Sequence changes in a minibinder against a Thermoplasmatota Toprim domain protein

The binder covers a largely helical surface of a Toprim domain-containing protein from a Thermoplasmatota archaeon, where leucines, isoleucine and aromatic side chains lie among glutamates and lysines. All structures and outcomes described here are computed, and none is measured.

Target sequence: MRLKEELEGILDILERIKNERGDIPIIVEGKKDVKALQSLGIQRKIIKIKRGESIFRIIEELRDEHEKVIILTDWDASGGGLCYKIKKACEANTIAYDVEYRKQVIKFLKKEVKDVESIPSFIERAEKEIYSRFNREKS

Starting binder, 68 residues: DRDDRRRRDEERDERIAKAIMPFLPPLRAALKKADKKRQSLIFALRRYAIDLLLDLFDERERRRRRRQ

Predicted structure:
């Protein structure tokens, strides 16, 4: 059952991110990604990468406040490249990073969504599909 | 007998699903507006409702396939 696997998977990932212990910020690509995570009940600090800013400088500034970050950039080639650059900046600044949440989202959802921004609409569509499936079929 | 119990189970599950489904949109909206303390409760309630509906749907589909 693809719908059940996808929906249960993403909700489980979101719950684990929400309940992750420690002051661990999430790094995303844009303002819409921030709004998406907040609408899903994520209360962690969320940092977006601004156009024109050095990734290295952003990570360097984070070092004083945080020992670990969660990377949730888009799952297309551009977002993967950005994820790699953030990882390298973290290594240079002795900051731990998590990419497992991102890998799990890709595992469950890459056919349905390409970015964090689209997760809320996917969940809403999935809820509507459940509702539609419970309506009795006319015989 | 087994056919009657199966029918009662199906009718019960249908009533449960129909009772729960109307709460999904309000819970989604409430999650967006809730403060930090209430967000955890609302998140859990929404997750539980969705999980239950998915389980009921799977059971409904298993029953339909067995009847064929």
């Amino acid at each position: 059952m693809r719908l059940k696997e996808e929906l249960e998977g993403i909700l489980d990932i979101l719950e684990r991110i929400k309940n992750e212990r420690g002051d661990i910020p999430i790094i995303v690509e844009g303002k819409k990604d921030v709004k998406a995570l907040q609408s899903l009940g994520i209360q962690r600090k969320i940092i977006k990468i601004k156009r024109g800013e050095s990734i290295f400088r952003i990570i360097e500034e984070l070092r004083d406040e945080h020992e670990k970050v969660i990377i949730l950039t888009d799952w297309d080639a551009s977002g993967g490249g950005l994820c790699y650059k953030i990882k390298k900046a973290c290594e240079a600044n002795t900051i731990a990073y998590d990419v497992e949440y991102r890998k799990q989202v890709i595992k469950f959802l890459k056919k349905e969504v390409k970015d964090v921004e689209s997760i809320p609409s996917f969940i809403e569509r999935a809820e509507k599909e459940i509702y539609s499936r419970f309506n009795r079929e006319k015989s | 007998d087994r056919d009657d119990r199966r029918r009662r189970d199906e009718e019960r599950d249908e009533r449960i699903a129909k009772a729960i489904m109307p709460f999904l949109p309000p819970l989604r909206a409430a999650l967006k507006k809730a403060d930090k303390k209430r967000q955890s409760l609302i998140f859990a309630l929404r997750r539980y409702a969705i999980d239950l509906l998915l389980d009921l749907f799977d059971e409904r589909e298993r029953r339909r396939r067995r009847r064929q």

The binder's first helix runs past target Phe134, Tyr131 and Glu127 to Leu40, and its second lies against the target's N-terminal helix and Ile130. Each round mutates the incumbent, the best design so far, and is compared with it.

Round 1 combines p.Glu14Arg and p.Ile50Thr: a better binder, by prediction. In the first helix, Arg14 packs against target Phe134, which the glutamate only grazed. In the second, Thr50 gives up the isoleucine's contact with target Leu7, keeps Leu11 and Glu127, and adds a hydrogen bond to Glu127. Arginine suits an aromatic face and threonine a partly polar site, but their contributions cannot be separated. Both are carried forward.

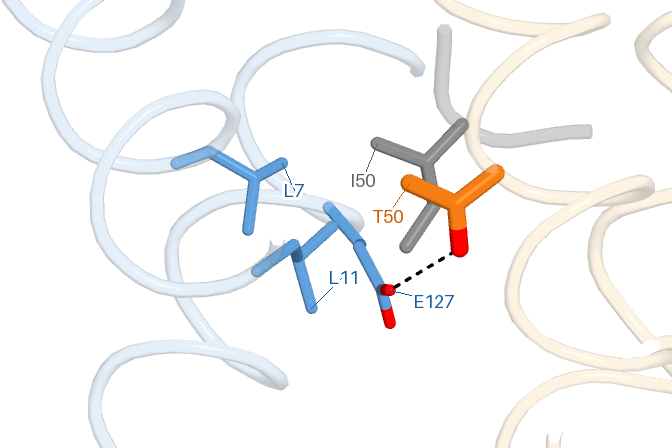
The p.Ile50Thr site with target Leu7, Leu11 and Glu127, showing the old side chain in gray, the new in orange and target residues in blue. The close-ups each come from a single predicted structure, whose polar contacts are dashed; some don't hold up in repeat predictions, and the text doesn't count them.

In round 2, the model says p.Leu24Asp greatly weakens the interface, and no reliable bound structure emerges. Leu24, in the first helix, packs against target Glu127. Aspartate probably fails by replacing a nonpolar contact with a negative charge beside another. Leucine stays.

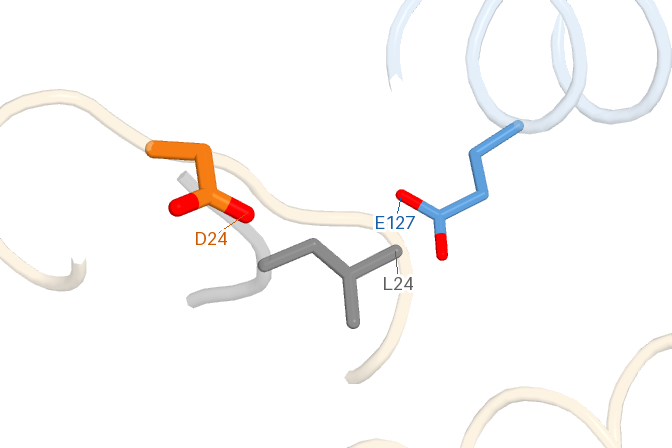
The p.Leu24Asp variant laid onto the earlier pose, beside target Glu127.

In round 3, the binder with p.Leu54Ala is predicted to underperform the incumbent by a wide margin. Leu54 reaches from the second helix to target Lys4, Leu7, Glu8 and Ile130, whereas the variant cannot be placed with confidence. A methyl group is presumably too small to fill this space, and the mutation is dropped.

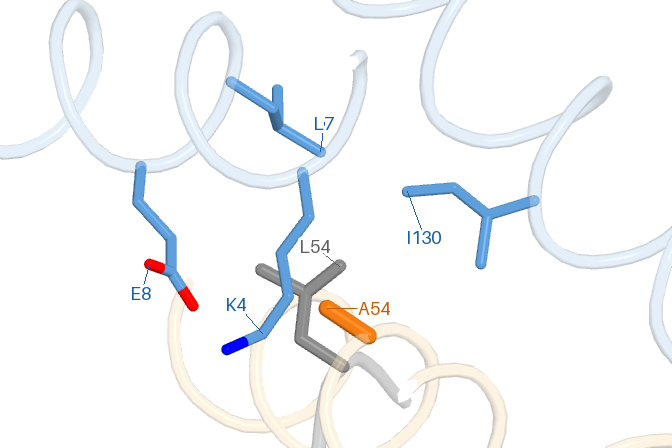
The p.Leu54Ala site among target Lys4, Leu7, Glu8 and Ile130.

Round 4 pairs p.Met21Val with p.Gln39Thr, which is strongly detrimental to predicted binding. Met21 in the first helix lies against target Glu127, Lys128 and Tyr131, and Gln39 in the second against Gly41 and Gln43. The variant has no dependable pose. Both replacements are shorter and beta-branched, so either could cost reach or helix stability. Neither is kept.

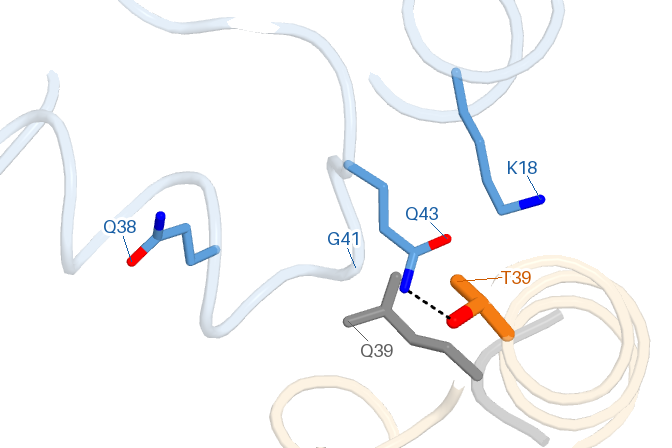
The p.Gln39Thr site with target Lys18, Gln38, Gly41 and Gln43.

In round 5, in the presence of p.Ile16Glu, modelled binding appears enhanced. Neither side chain at this first-helix position touches the target consistently. Elsewhere, binder Arg28 regains a salt bridge to target Glu127 and binder Leu53 packs against Ile130, while binder Arg60 loses a hydrogen bond to the Phe134 backbone. The effect seems indirect, and the contacts do not establish its cause. Glu16 joins the incumbent.

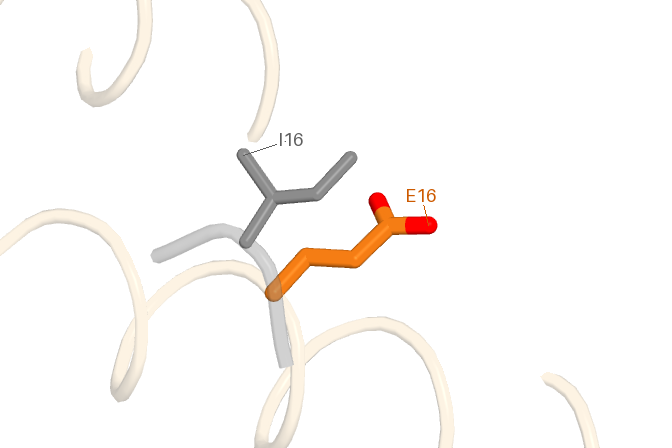
The p.Ile16Glu site, with no target residue near enough to draw.

Round 6 tests p.Arg28His: again a better predicted binder. Arg28, in the first helix, forms salt bridges with target Glu124 and Glu127. Histidine keeps the packing against Glu124 and hydrogen-bonds to Glu127 instead. A compact, less flexible polar group may fit this acidic patch better than a long charged one. His28 is retained.

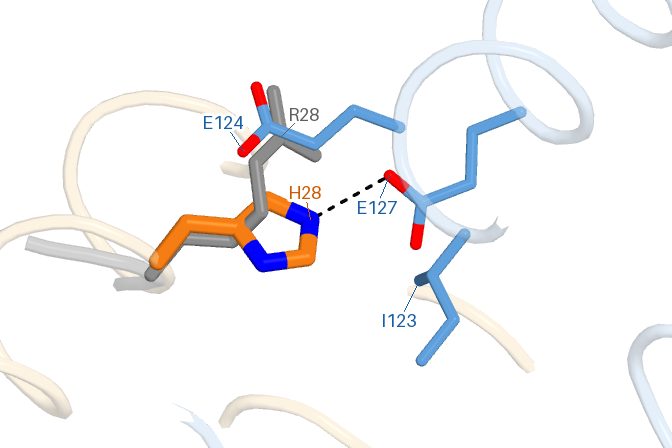
The p.Arg28His site with target Ile123, Glu124 and Glu127.

In round 7, the model says p.Lys36Phe weakens the interface severely. Lys36, in the loop between the binder's helices, only brushes target Gln43, whereas Phe36 packs against it and makes a backbone hydrogen bond. These added contacts do not explain the loss, although an aromatic ring may be ill suited to a polar loop. Lysine remains.

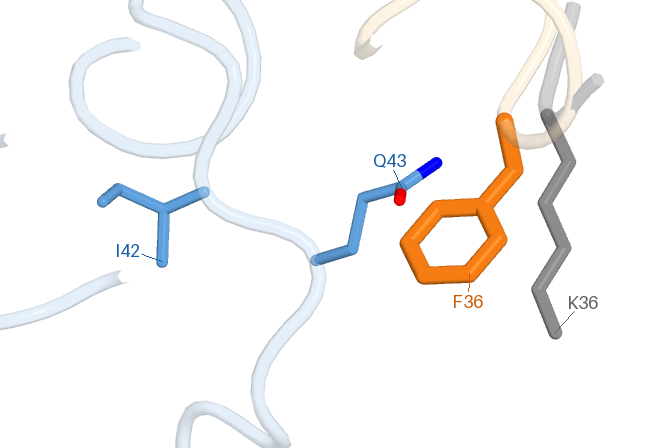
The p.Lys36Phe site with target Ile42 and Gln43, the old binder laid onto the new pose.

In round 8, the binder with p.Leu54Ile roughly matches the incumbent in predicted binding. Isoleucine keeps target Lys4, Leu7 and Glu8 but loses Ile130. Set beside the alanine result, this suggests that nonpolar bulk matters more here than exact branching. The incumbent is unchanged.

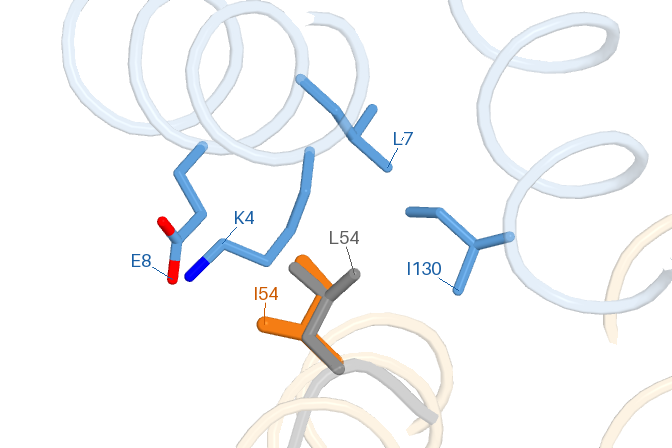
The p.Leu54Ile site among target Lys4, Leu7, Glu8 and Ile130.

Round 9 combines p.Leu54Ile with p.Phe57Ser, and as far as predicted binding goes, the pair is about neutral. Ile54 behaves as before. Phe57, in the second helix, covers target Met1, Ile130, Arg133 and Phe134, of which serine keeps only Phe134, while packing against and hydrogen-bonding to Lys4. This bond, with new packing of binder Leu53 on target Glu127 and Tyr131, may offset the missing ring. Neither mutation is adopted.

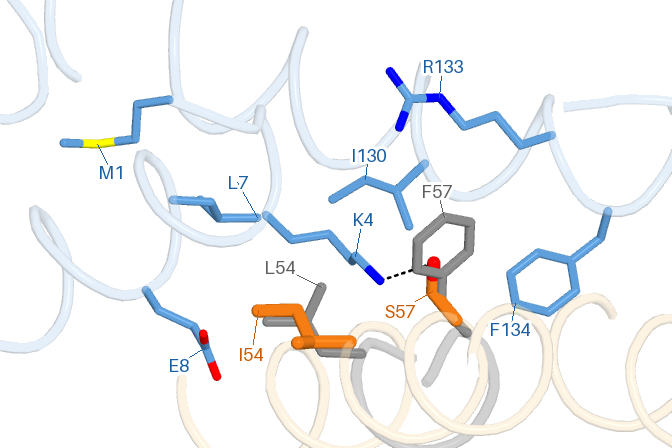
The p.Phe57Ser and p.Leu54Ile sites with target Met1, Lys4, Leu7, Glu8, Ile130, Arg133 and Phe134.

In round 10, with p.Met21Tyr and p.Leu24Ile, computed binding appears enhanced. Tyr21 meets the same target residues as methionine, Glu127, Lys128 and Tyr131, while Ile24 stays nonpolar but largely withdraws from Glu127. The broad ring plausibly packs better against Tyr131 and the lysine's aliphatic stem, though neither mutation is tested alone. Both are carried forward.

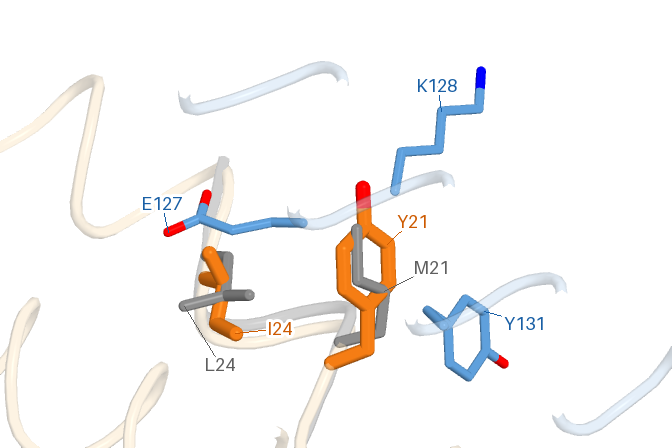
The p.Met21Tyr and p.Leu24Ile sites with target Glu127, Lys128 and Tyr131.

Round 11 joins p.Leu31Asn to p.Phe57Ser: a much worse predicted binder, with no reliable pose. Leu31, late in the first helix, packs against target Leu40 and Gly41, a nonpolar contact that an amide would replace poorly. Since Ser57 is tolerated in round 9, Asn31 is the likelier cause, although the backgrounds differ. Both are discarded.

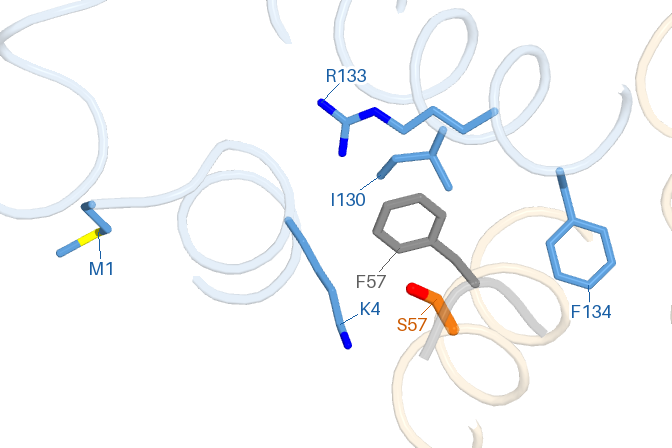
The p.Phe57Ser site with target Met1, Lys4, Ile130, Arg133 and Phe134.

Round 12 applies p.Tyr21Leu and p.Leu54Tyr, which the model says sharply weaken the interface, leaving the binder's placement uncertain. Leucine removes the ring lying against target Lys128 and Tyr131, while tyrosine may overfill the space by target Leu7 and Ile130 that leucine or isoleucine can occupy. Either could be responsible, and the incumbent stands.

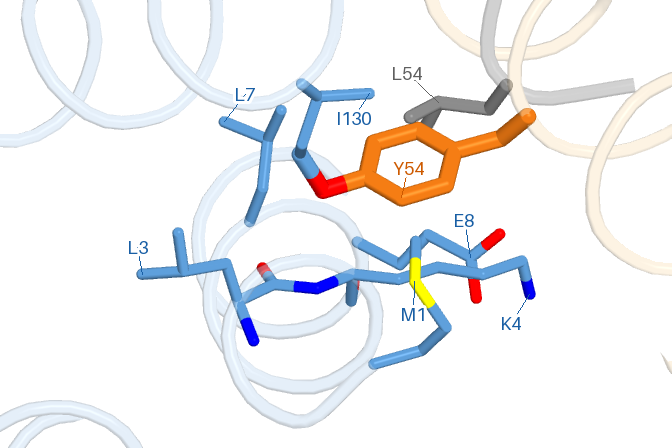
The p.Leu54Tyr site with target Met1, Leu3, Lys4, Leu7, Glu8 and Ile130.

In round 13, the binder with p.Asp58Ser is expected to bind about as well as the incumbent. Asp58, in the second helix, forms a salt bridge with target Lys4 but also lies near the like-charged Glu8. Serine hydrogen-bonds to Lys4, so the lost attraction and the relieved repulsion may cancel. Aspartate is kept.

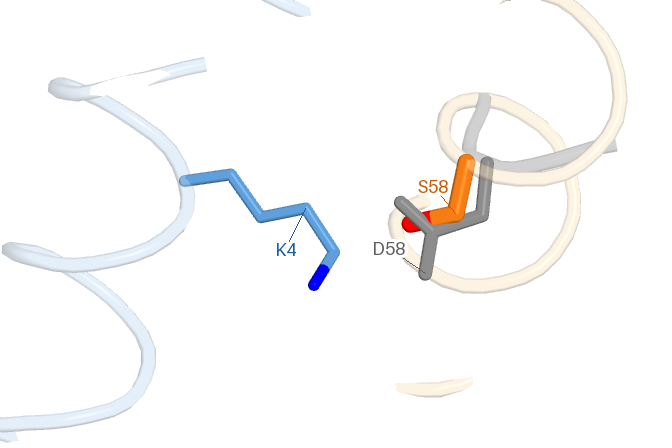
The p.Asp58Ser site beside target Lys4.

Round 14 introduces p.Asp3Ala and p.Ile20Val, together essentially neutral for predicted binding. Neither first-helix position makes lasting contact with the target before or after, consistent with the lack of effect. Neither mutation is carried forward.

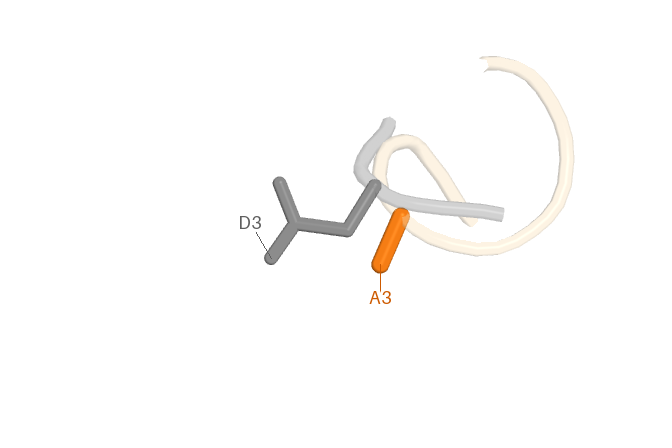
The p.Asp3Ala site, with no target residue within drawing range.

In round 15, with p.Lys18Glu and p.Ser40Ala, modelled binding appears largely unaffected. Binder position 18, in the first helix, only skims target Tyr131, and position 40, in the second, only skims target Lys18, with old and new side chains alike. Such marginal contacts seem to tolerate even a charge reversal. The incumbent is retained.

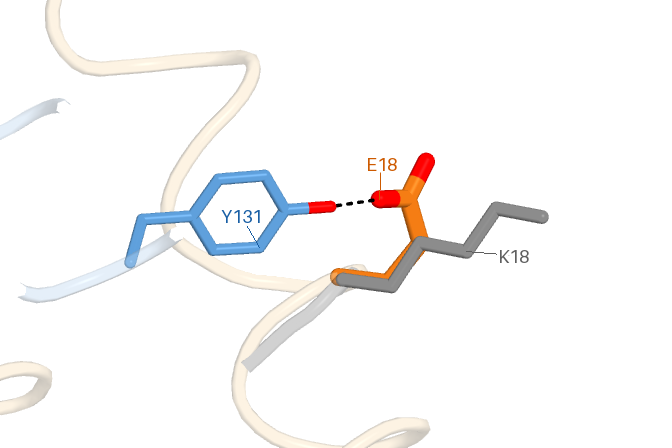
The p.Lys18Glu site near target Tyr131.

Round 16 tests p.Lys18Leu and p.Ile24Lys: a far worse binder by prediction, with no trustworthy bound structure. Binder Lys18 and Ile24 make only glancing contact with target Tyr131 and Glu127, respectively. Position 18 accepts glutamate, whereas position 24 has already rejected aspartate, so suspicion falls on Lys24, though it is not isolated. Failure with either charge would suggest a need for nonpolar character, perhaps for the binder's own packing. Both mutations are dropped.

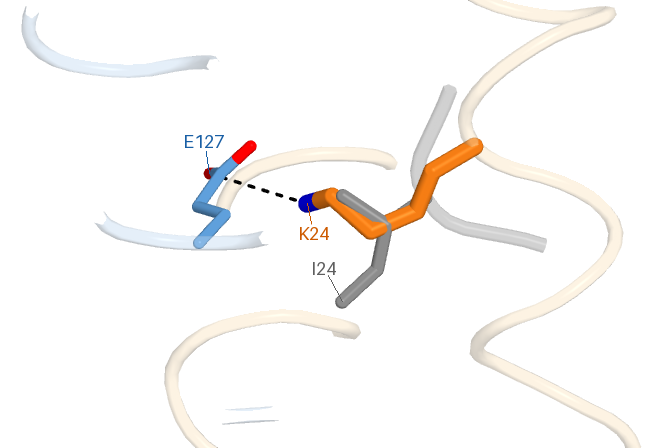
The p.Ile24Lys site near target Glu127.

The best design overall is that of round 10, carrying p.Glu14Arg, p.Ile16Glu, p.Met21Tyr, p.Leu24Ile, p.Arg28His and p.Ile50Thr. It is predicted to bind far better than the starting design, and its interface is modelled with confidence.

Final binder: DRDDRRRRDEERDRREAKAIYPFIPPLHAALKKADKKRQSLIFALRRYATDLLLDLFDERERRRRRRQ

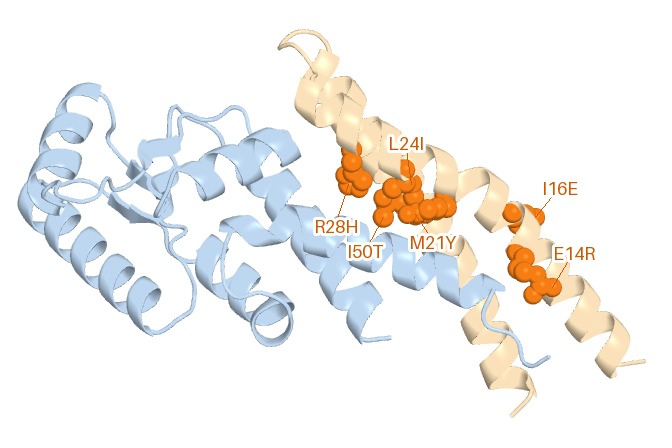
The final complex, with the target pale blue, the binder pale orange and side chains that differ from the start as orange spheres.

Against this target, the predictions favor a medium-sized aliphatic residue at binder position 54, beside target Leu7 and Ile130, and nonpolar residues at 24 and probably 31. They favor histidine at 28 to hydrogen-bond with target Glu127, and glutamate at 16, away from the interface. With support only from paired mutations, they also favor threonine at 50 as another partner for Glu127, tyrosine at 21 against target Tyr131, and arginine at 14 against Phe134. Binder Phe43 and Arg47 pack against the target's N-terminal helix, the latter pairing with Asp12 and Glu15, but neither is varied. Positions 57 and 58 can accept serine, which hydrogen-bonds to target Lys4. The predictions argue against alanine at 54, aspartate at 24 and phenylalanine at 36, and less conclusively against lysine at 24, asparagine at 31, threonine at 39, valine or leucine at 21 and tyrosine at 54.